Reworking a minibinder against RecX

The starting design is a 78-residue helical minibinder that lays its second helix across the bacterial regulatory protein RecX. Nothing here is measured: all structures and binding effects are computational predictions.

Target sequence: MRNNDEMDLAIKYALRFGEIAVRQGFISRQQLRESLEEQVSNESYLRLRPRKLIGEILFEQGWMNQNQIEIVLQEIANNRR

Starting design: GDEEVRRILARAERKLRRVVRSGAPREEIAYWIWYYRLRLPKDVRERNPGASEEEVQRRIKAAEEELRRIVRRVLREA

Here is the predicted structure of the unmutated complex.
């Protein structure tokens, strides 16, 4: 239960991160879809460990750099209200 | 070298404290922690340009351990 709830929340946050990254023009919708599928297919949840974050996958693919990641994180923080 | 890495870690600590104190959810805090872990290897290499790969890896591991200690401290004090 705890790991499944954490995965559900991580997926929701990954969608928010990804949609901002698409809107900003950093990635395409197809790149977002592929990254989300990679995230949920990752064997990390079988080990009860934090799986790769969507930003980590995007960075490893070369689709986002550190500055773009920080921009998205800052927008998420600003939109919390 | 070591002083510049300490400055990087001090900056990370200040940001993490601000994020936690602002009431950010656990997932957002995790993303900031990951962000600082992501940049440490590059930051360490840039601050030690003449160091061997073995020395760079040793310094990266030490910085990651210090960041872990920082994270624990920040979350405990919040």
């Amino acid at each position: 239960m705890r790991n499944n709830d954490e995965m559900d929340l991580a997926i929701k946050y990954a969608l928010r991160f990804g949609e901002i990254a698409v809107r900003q023009g950093f990635i395409s919708r197809q790149q977002l879809r592929e990254s989300l599928e990679e995230q949920v297919s990752n064997e990390s949840y079988l080990r009860l460990r934090p799986r790769k974050l969507i930003g980590e996958i995007l960075f490893e693919q070369g689709w986002m750099n550190q500055n773009q990641i920080e921009i998205v994180l800052q927008e998420i923080a600003n939109n919390r209200r | 070298g070591d002083e510049e890495v300490r400055r990087i870690l001090a900056r990370a600590e200040r940001k993490l404290r601000r994020v936690v104190r602002s009431g950010a959810p656990r997932e957002e805090i995790a993303y900031w922690i990951w962000y600082y872990r992501l940049r440490l290897p590059k930051d360490v290499r840039e601050r030690n340009p003449g160091a061997s790969e073995e020395e760079v890896q040793r310094r990266i591991k030490a910085a990651e351990e210090e960041l872990r200690r920082i994270v624990r401290r920040v979350l405990r004090e919040a």

The binder's Tyr31, Trp32, Trp34 and Tyr35 cover a largely hydrophobic patch around the target's Leu53, Ile69 and Leu73. Beside them, the binder's Glu28 pairs with target Arg80, while its first helix supplies hydrogen bonds through Lys15 and Ser22. Each mutant is built from the best design so far, called the parent.

The first mutant combines W32L and L38S on the second helix. Trp32 rests against target Glu70, Leu73 and Gln74, and Leu38 against target Phe59 and Gln66. With both in place, the binder appears to underperform the parent. No reliable bound structure emerges, but the smaller side chains probably bury less surface.

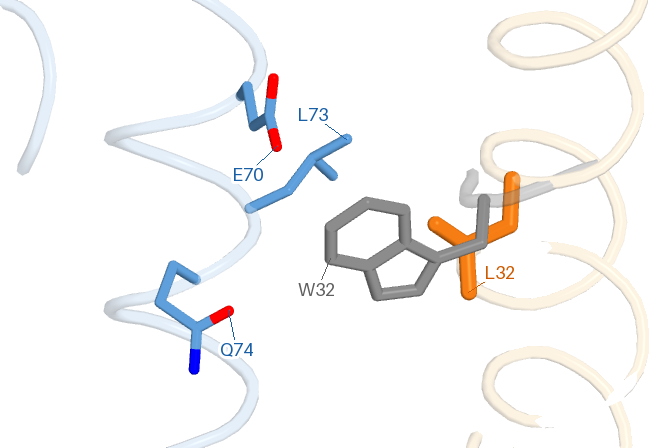
W32L beside target Glu70, Leu73 and Gln74, with the old side chain gray, the new one orange and target residues blue. Dashes in these pictures mark polar contacts in a single prediction; only those that persist from model to model count as bonds in the text.

Y31W and W34Y trade aromatics. Tyr31 nestles among target Tyr13, Phe17, Leu53 and Leu73 and hydrogen-bonds to the Ile54 backbone; Trp34 covers target Leu53, Gly55, Glu56 and Ile69. In predicted binding, the swap makes the binder inferior to the parent. Its placement is uncertain, though the rings may be shaped wrongly for each other's sites.

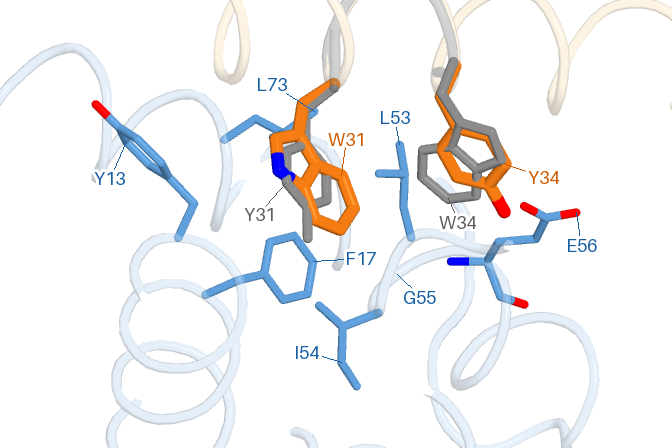
Y31W and W34Y near target Tyr13, Phe17, Leu53 to Glu56, and Leu73.

Next come E27V and Y35L. Glu27 touches target Leu9 and Tyr13, while Tyr35 lies along target Gln66, Glu70 and Leu73, hydrogen-bonding to the glutamate. When both are applied, predicted binding strengthens greatly, and this becomes the parent. Val27 meets target Ala10 and Tyr13, Leu35 reaches target Ile69, and the binder's Pro25 settles on target Tyr13. Better nonpolar packing plausibly outweighs the hydrogen bonds lost from Lys15 and Ser22, though neither substitution can be credited alone.

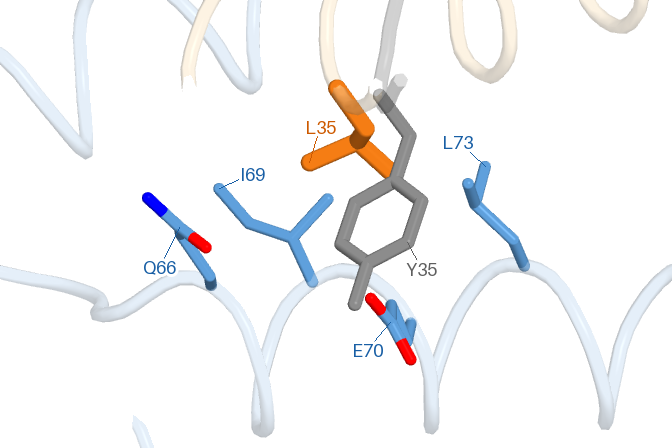
Y35L among target Gln66, Ile69, Glu70 and Leu73.

S22D changes a first-helix serine that now only grazes target Arg80. With it, the binder's modelled hold loosens sharply. The aspartate forms no salt bridge, and the binder's Tyr31 loses a contact with target Ile69, which hardly explains so large a drop.

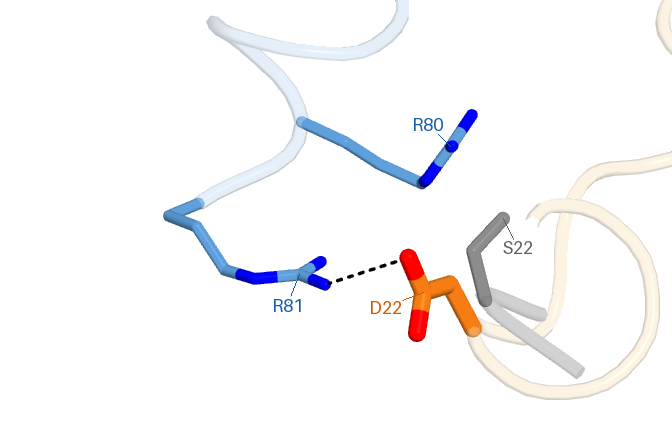
S22D near target Arg80 and Arg81.

R18E and R72E reverse charges on the binder's first and third helices, where neither arginine steadily touches RecX. After these substitutions, the computed affinity is much lower. The glutamates also stay clear, but the binder's Pro25 leaves target Tyr13 and its Glu28 loses a hydrogen bond there. The cause may be indirect, through overall charge or helix packing.

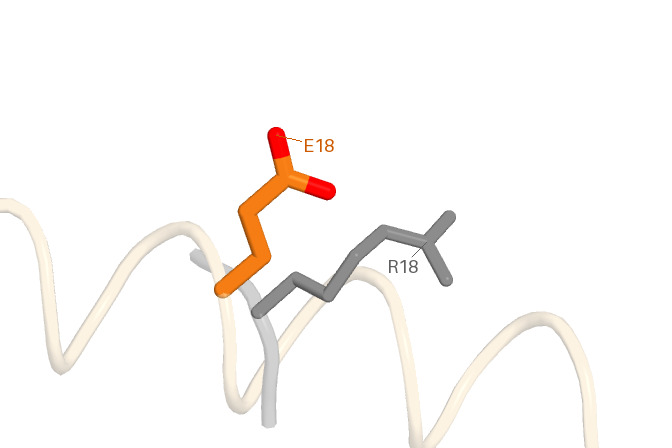
R18E, with no target residue close enough to draw.

A24Y and A30F enlarge two alanines, one in a loop brushing target Arg80, the other on the second helix skimming target Leu53. This variant is predicted to bind far less strongly than the parent. It finds no dependable position, perhaps because one or both rings crowd the interface.

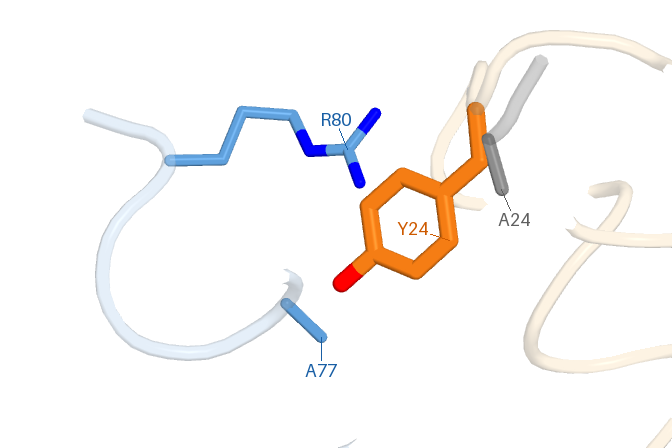
A24Y near target Ala77 and Arg80.

S22H and W32M replace the serine near target Arg80 and the tryptophan lying on target Glu70 and Leu73. With these in place, the binder is expected to fall well short of the parent. Neither new residue keeps a lasting contact, and flexible methionine may be a poor stand-in for a broad, flat ring.

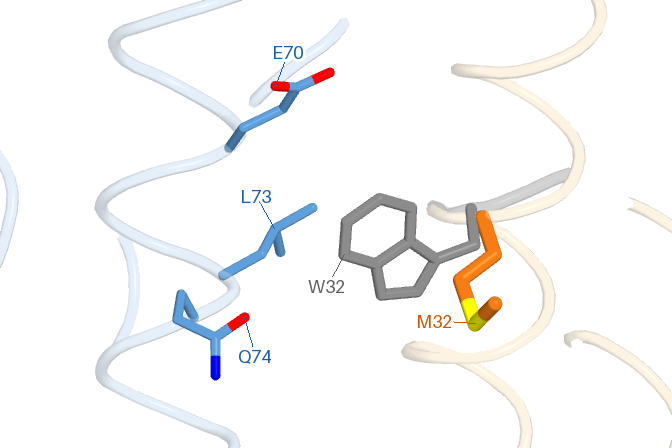
W32M beside target Glu70, Leu73 and Gln74.

Y31D puts a small acid in place of the central tyrosine, which fills the hydrophobic patch and hydrogen-bonds to the backbone of target Ile54 and Gly55. In predicted binding, the mutant is on par with the parent, which stays. Asp31 gives up target Phe17 and Ile69 but hydrogen-bonds to target Tyr13 and the Gly55 backbone. A target helix begins here, and its exposed backbone NH groups may suit a carboxylate well enough to offset the missing ring.

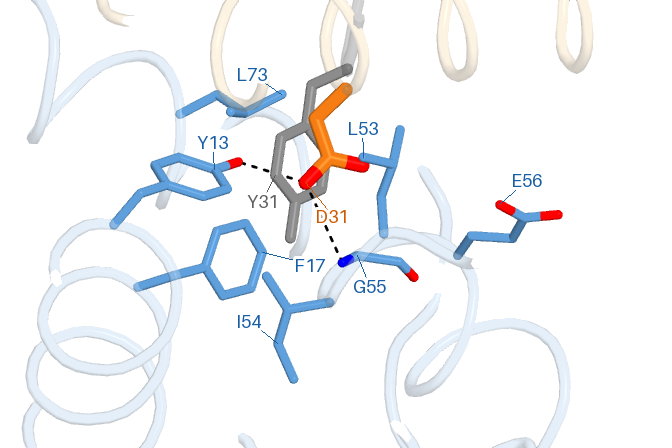
Y31D among target Tyr13, Phe17, Leu53 to Glu56, and Leu73.

V27I and E28P alter the start of the second helix. Val27 touches target Ala10 and Tyr13; Glu28 hydrogen-bonds to that tyrosine and forms a salt bridge with target Arg80. When both are applied, modelled binding weakens severely, with no trustworthy complex. Proline cannot keep the salt bridge and may distort the helix, though isoleucine could contribute too.

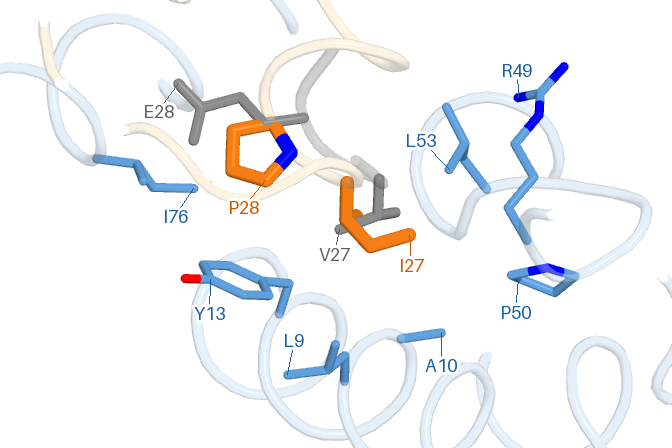
V27I and E28P near target Leu9, Ala10, Tyr13 and Leu53.

E28D shortens that same glutamate, and L35I reshapes the leucine resting on target Ile69. With this pair, the predicted hold loosens greatly, and the binder's position is unresolved. Aspartate may not reach target Arg80, while isoleucine, branched close to the backbone, is less comfortable in a helix.

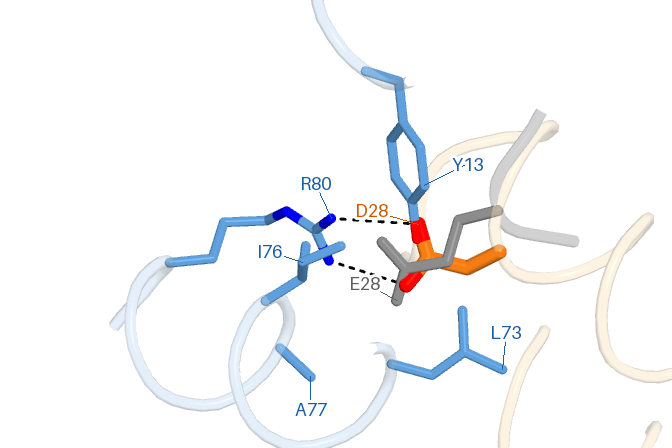
E28D near target Tyr13, Ala77 and Arg80.

V27G and W34A trim the valine on target Ala10 and Tyr13 and the tryptophan spanning target Leu53, Gly55, Glu56, Phe59 and Ile69. Afterward, the computed affinity is far lower. No convincing arrangement appears, probably because much packing surface is gone and glycine makes helices less stable.

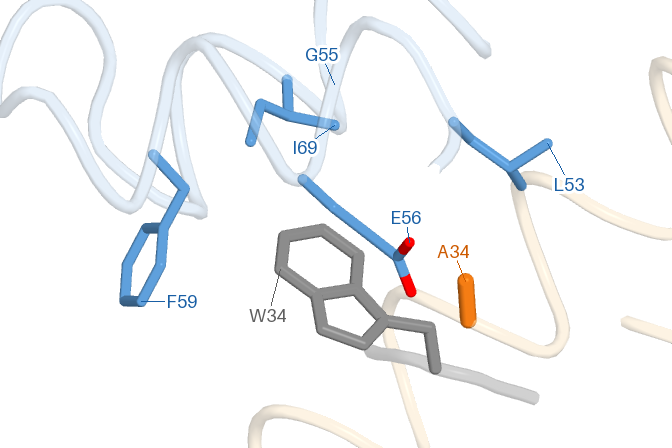
W34A beside target Leu53, Gly55, Glu56, Phe59 and Ile69.

A24V and E28D change the loop alanine at the fringe of target Arg80 and the glutamate paired with it. The variant is expected to bind much less strongly than the parent, and it cannot be placed reliably. Both mutants carrying E28D fare poorly, which suggests that length matters at position 28 without proving it.

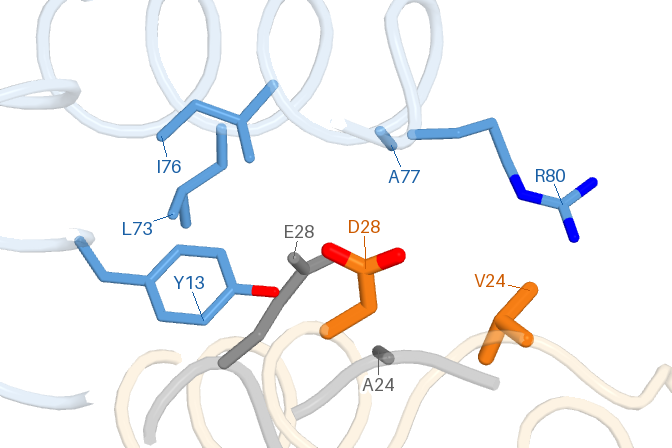
E28D and A24V near target Tyr13, Ala77 and Arg80.

P25A and L35F replace the loop proline on target Tyr13 and the leucine on target Ile69. With them in place, the binder is predicted to underperform the parent by a wide margin. Ala25 scarcely reaches the tyrosine, and Phe35 lies on target Gln66, Glu70 and Leu73, as Tyr35 did. A ring may fit less well here, or the loop may need proline's rigidity.

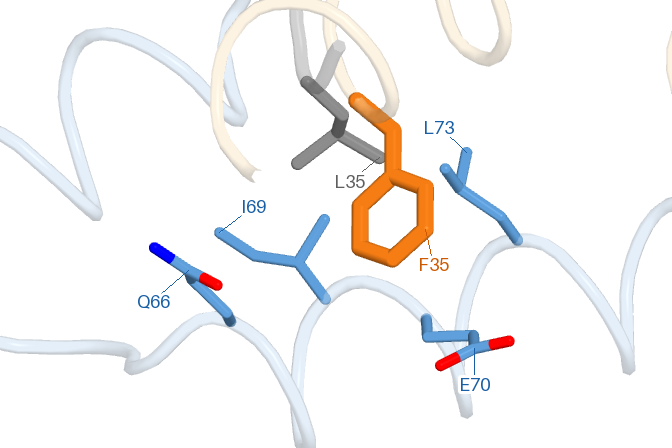
L35F among target Gln66, Ile69, Glu70 and Leu73.

K15T shortens a first-helix lysine in glancing contact with target Gln74. In computed binding, it makes the binder far inferior to the parent. Thr15 is just as marginal, but target Tyr13 loses its packing with binder Pro25 and its hydrogen bond to binder Glu28. Threonine may unsettle the helix; the local contacts offer no explanation.

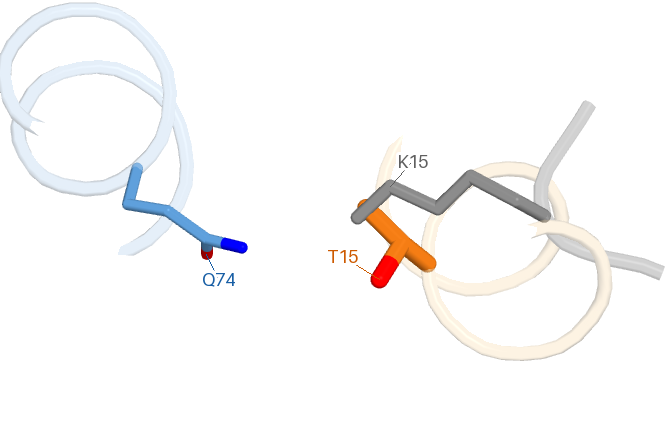
K15T near target Gln74.

Y31E and L38M change the central tyrosine, bonded to the backbone of target Ile54 and Gly55, and the leucine against target Phe59 and Gln66. When both are applied, predicted binding strengthens greatly, giving a new parent. Glu31 hydrogen-bonds to target Tyr13 and the backbone of Gly55 and Glu56, while still touching target Leu53 and Leu73. Met38 makes little contact, and the binder's Lys15 and Ser22 regain their hydrogen bonds. Glutamate plausibly caps the target helix with better reach than aspartate, although its effect is not separated from that of L38M.

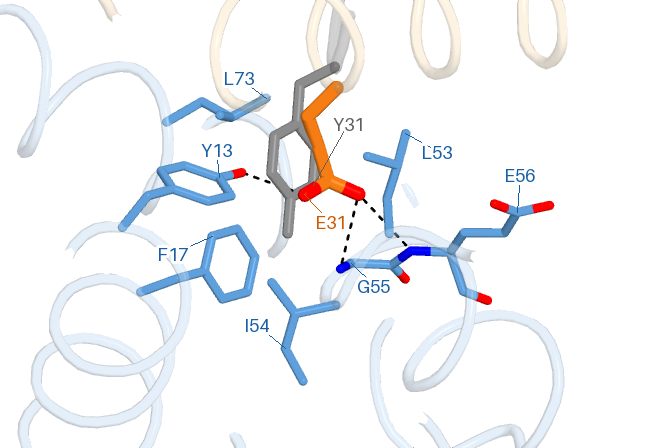
Y31E among target Tyr13, Phe17, Leu53 to Glu56, and Leu73.

R18E now comes alone, at an arginine still without lasting target contact. The modelled hold is essentially unchanged, and the parent stays. Glu18 makes no steady contact either. This casts suspicion on R72E or the combined charge change in the earlier pair, though that pair had a different parent.

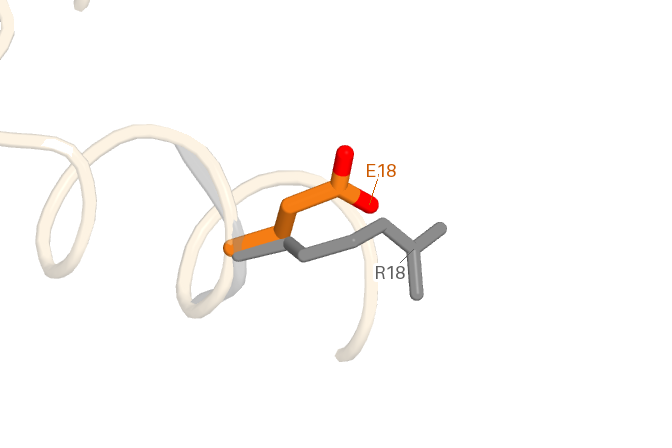
R18E, with no target residue within drawing range.

A30E replaces an alanine that now rests on target Leu53. After this substitution, the predicted affinity is higher, and the mutant becomes the parent. Glu30 touches the same leucine, so the contacts do not explain the gain. One possibility is longer-range attraction to the target's Arg49, Arg51 and Lys52.

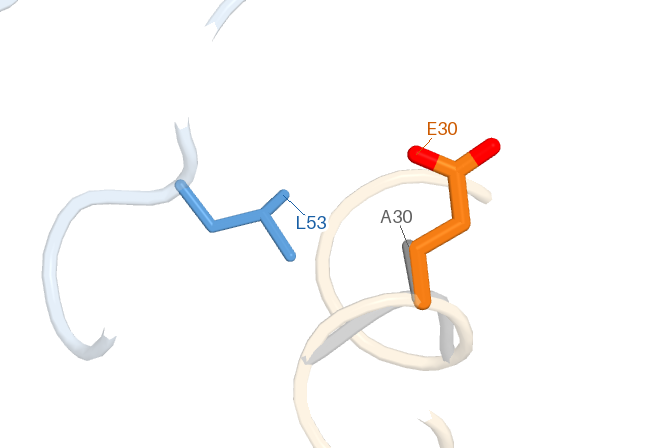
A30E beside target Leu53.

E28Q and W32Y alter the glutamate paired with target Arg80 and the tryptophan on target Glu70 and Leu73. This variant is predicted to bind far less strongly than the parent. Gln28 stays on target Tyr13 but lacks the salt bridge. Tyr32 hydrogen-bonds to the backbone of target Leu73 and Gln74 but leaves Glu70. The new bonds apparently cannot repay the lost charge pairing and packing.

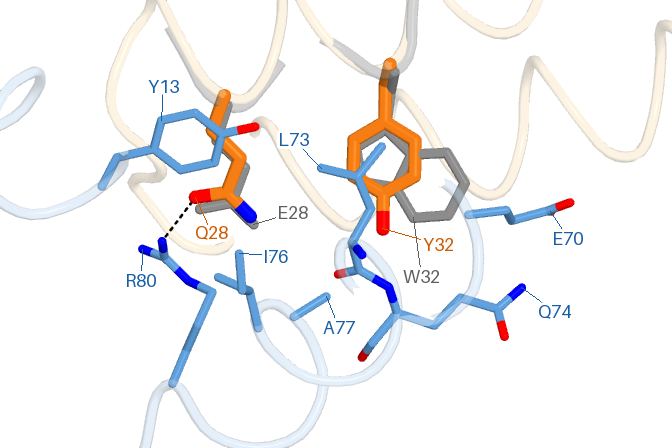
E28Q and W32Y near target Tyr13, Glu70, Leu73, Gln74 and Arg80.

The best design overall carries E27V, A30E, Y31E, Y35L and L38M. It is predicted to bind far better than the start, with a confidently modelled interface.

Final design: GDEEVRRILARAERKLRRVVRSGAPRVEIEEWIWLYRMRLPKDVRERNPGASEEEVQRRIKAAEEELRRIVRRVLREA

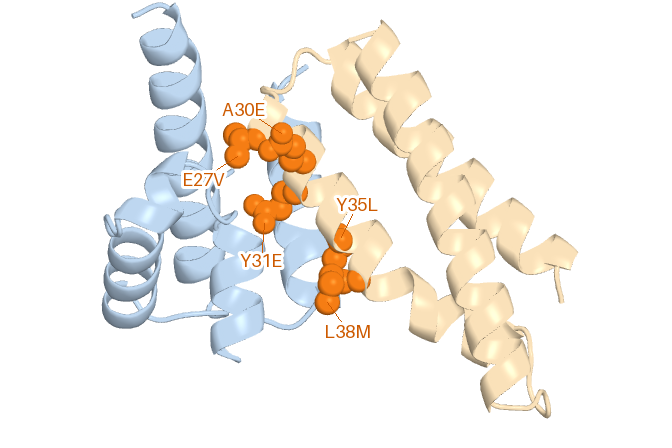
The final complex, with the target pale blue, the binder pale orange and side chains that differ from the start as orange spheres.

Against RecX, the predictions favor a helix that combines hydrophobic packing with well-placed acids. Glutamate suits binder position 31, facing the backbone of target Gly55 and Glu56, as well as position 28, opposite target Arg80, and position 30, beside target Leu53. Tryptophan at 32 covers target Glu70 and Leu73, and another at 34 covers target Phe59 and Ile69. Modest aliphatic side chains, valine at 27 and leucine at 35, are favored as a pair, with the binder's Lys15, Ser22 and Pro25 retained at the rim.

The predictions disfavor threonine at 15 and aspartate at 22. Judging from paired substitutions, they also argue against replacing either tryptophan, shortening or neutralizing Glu28, and putting aromatic rings at binder positions 24, 30 or 35.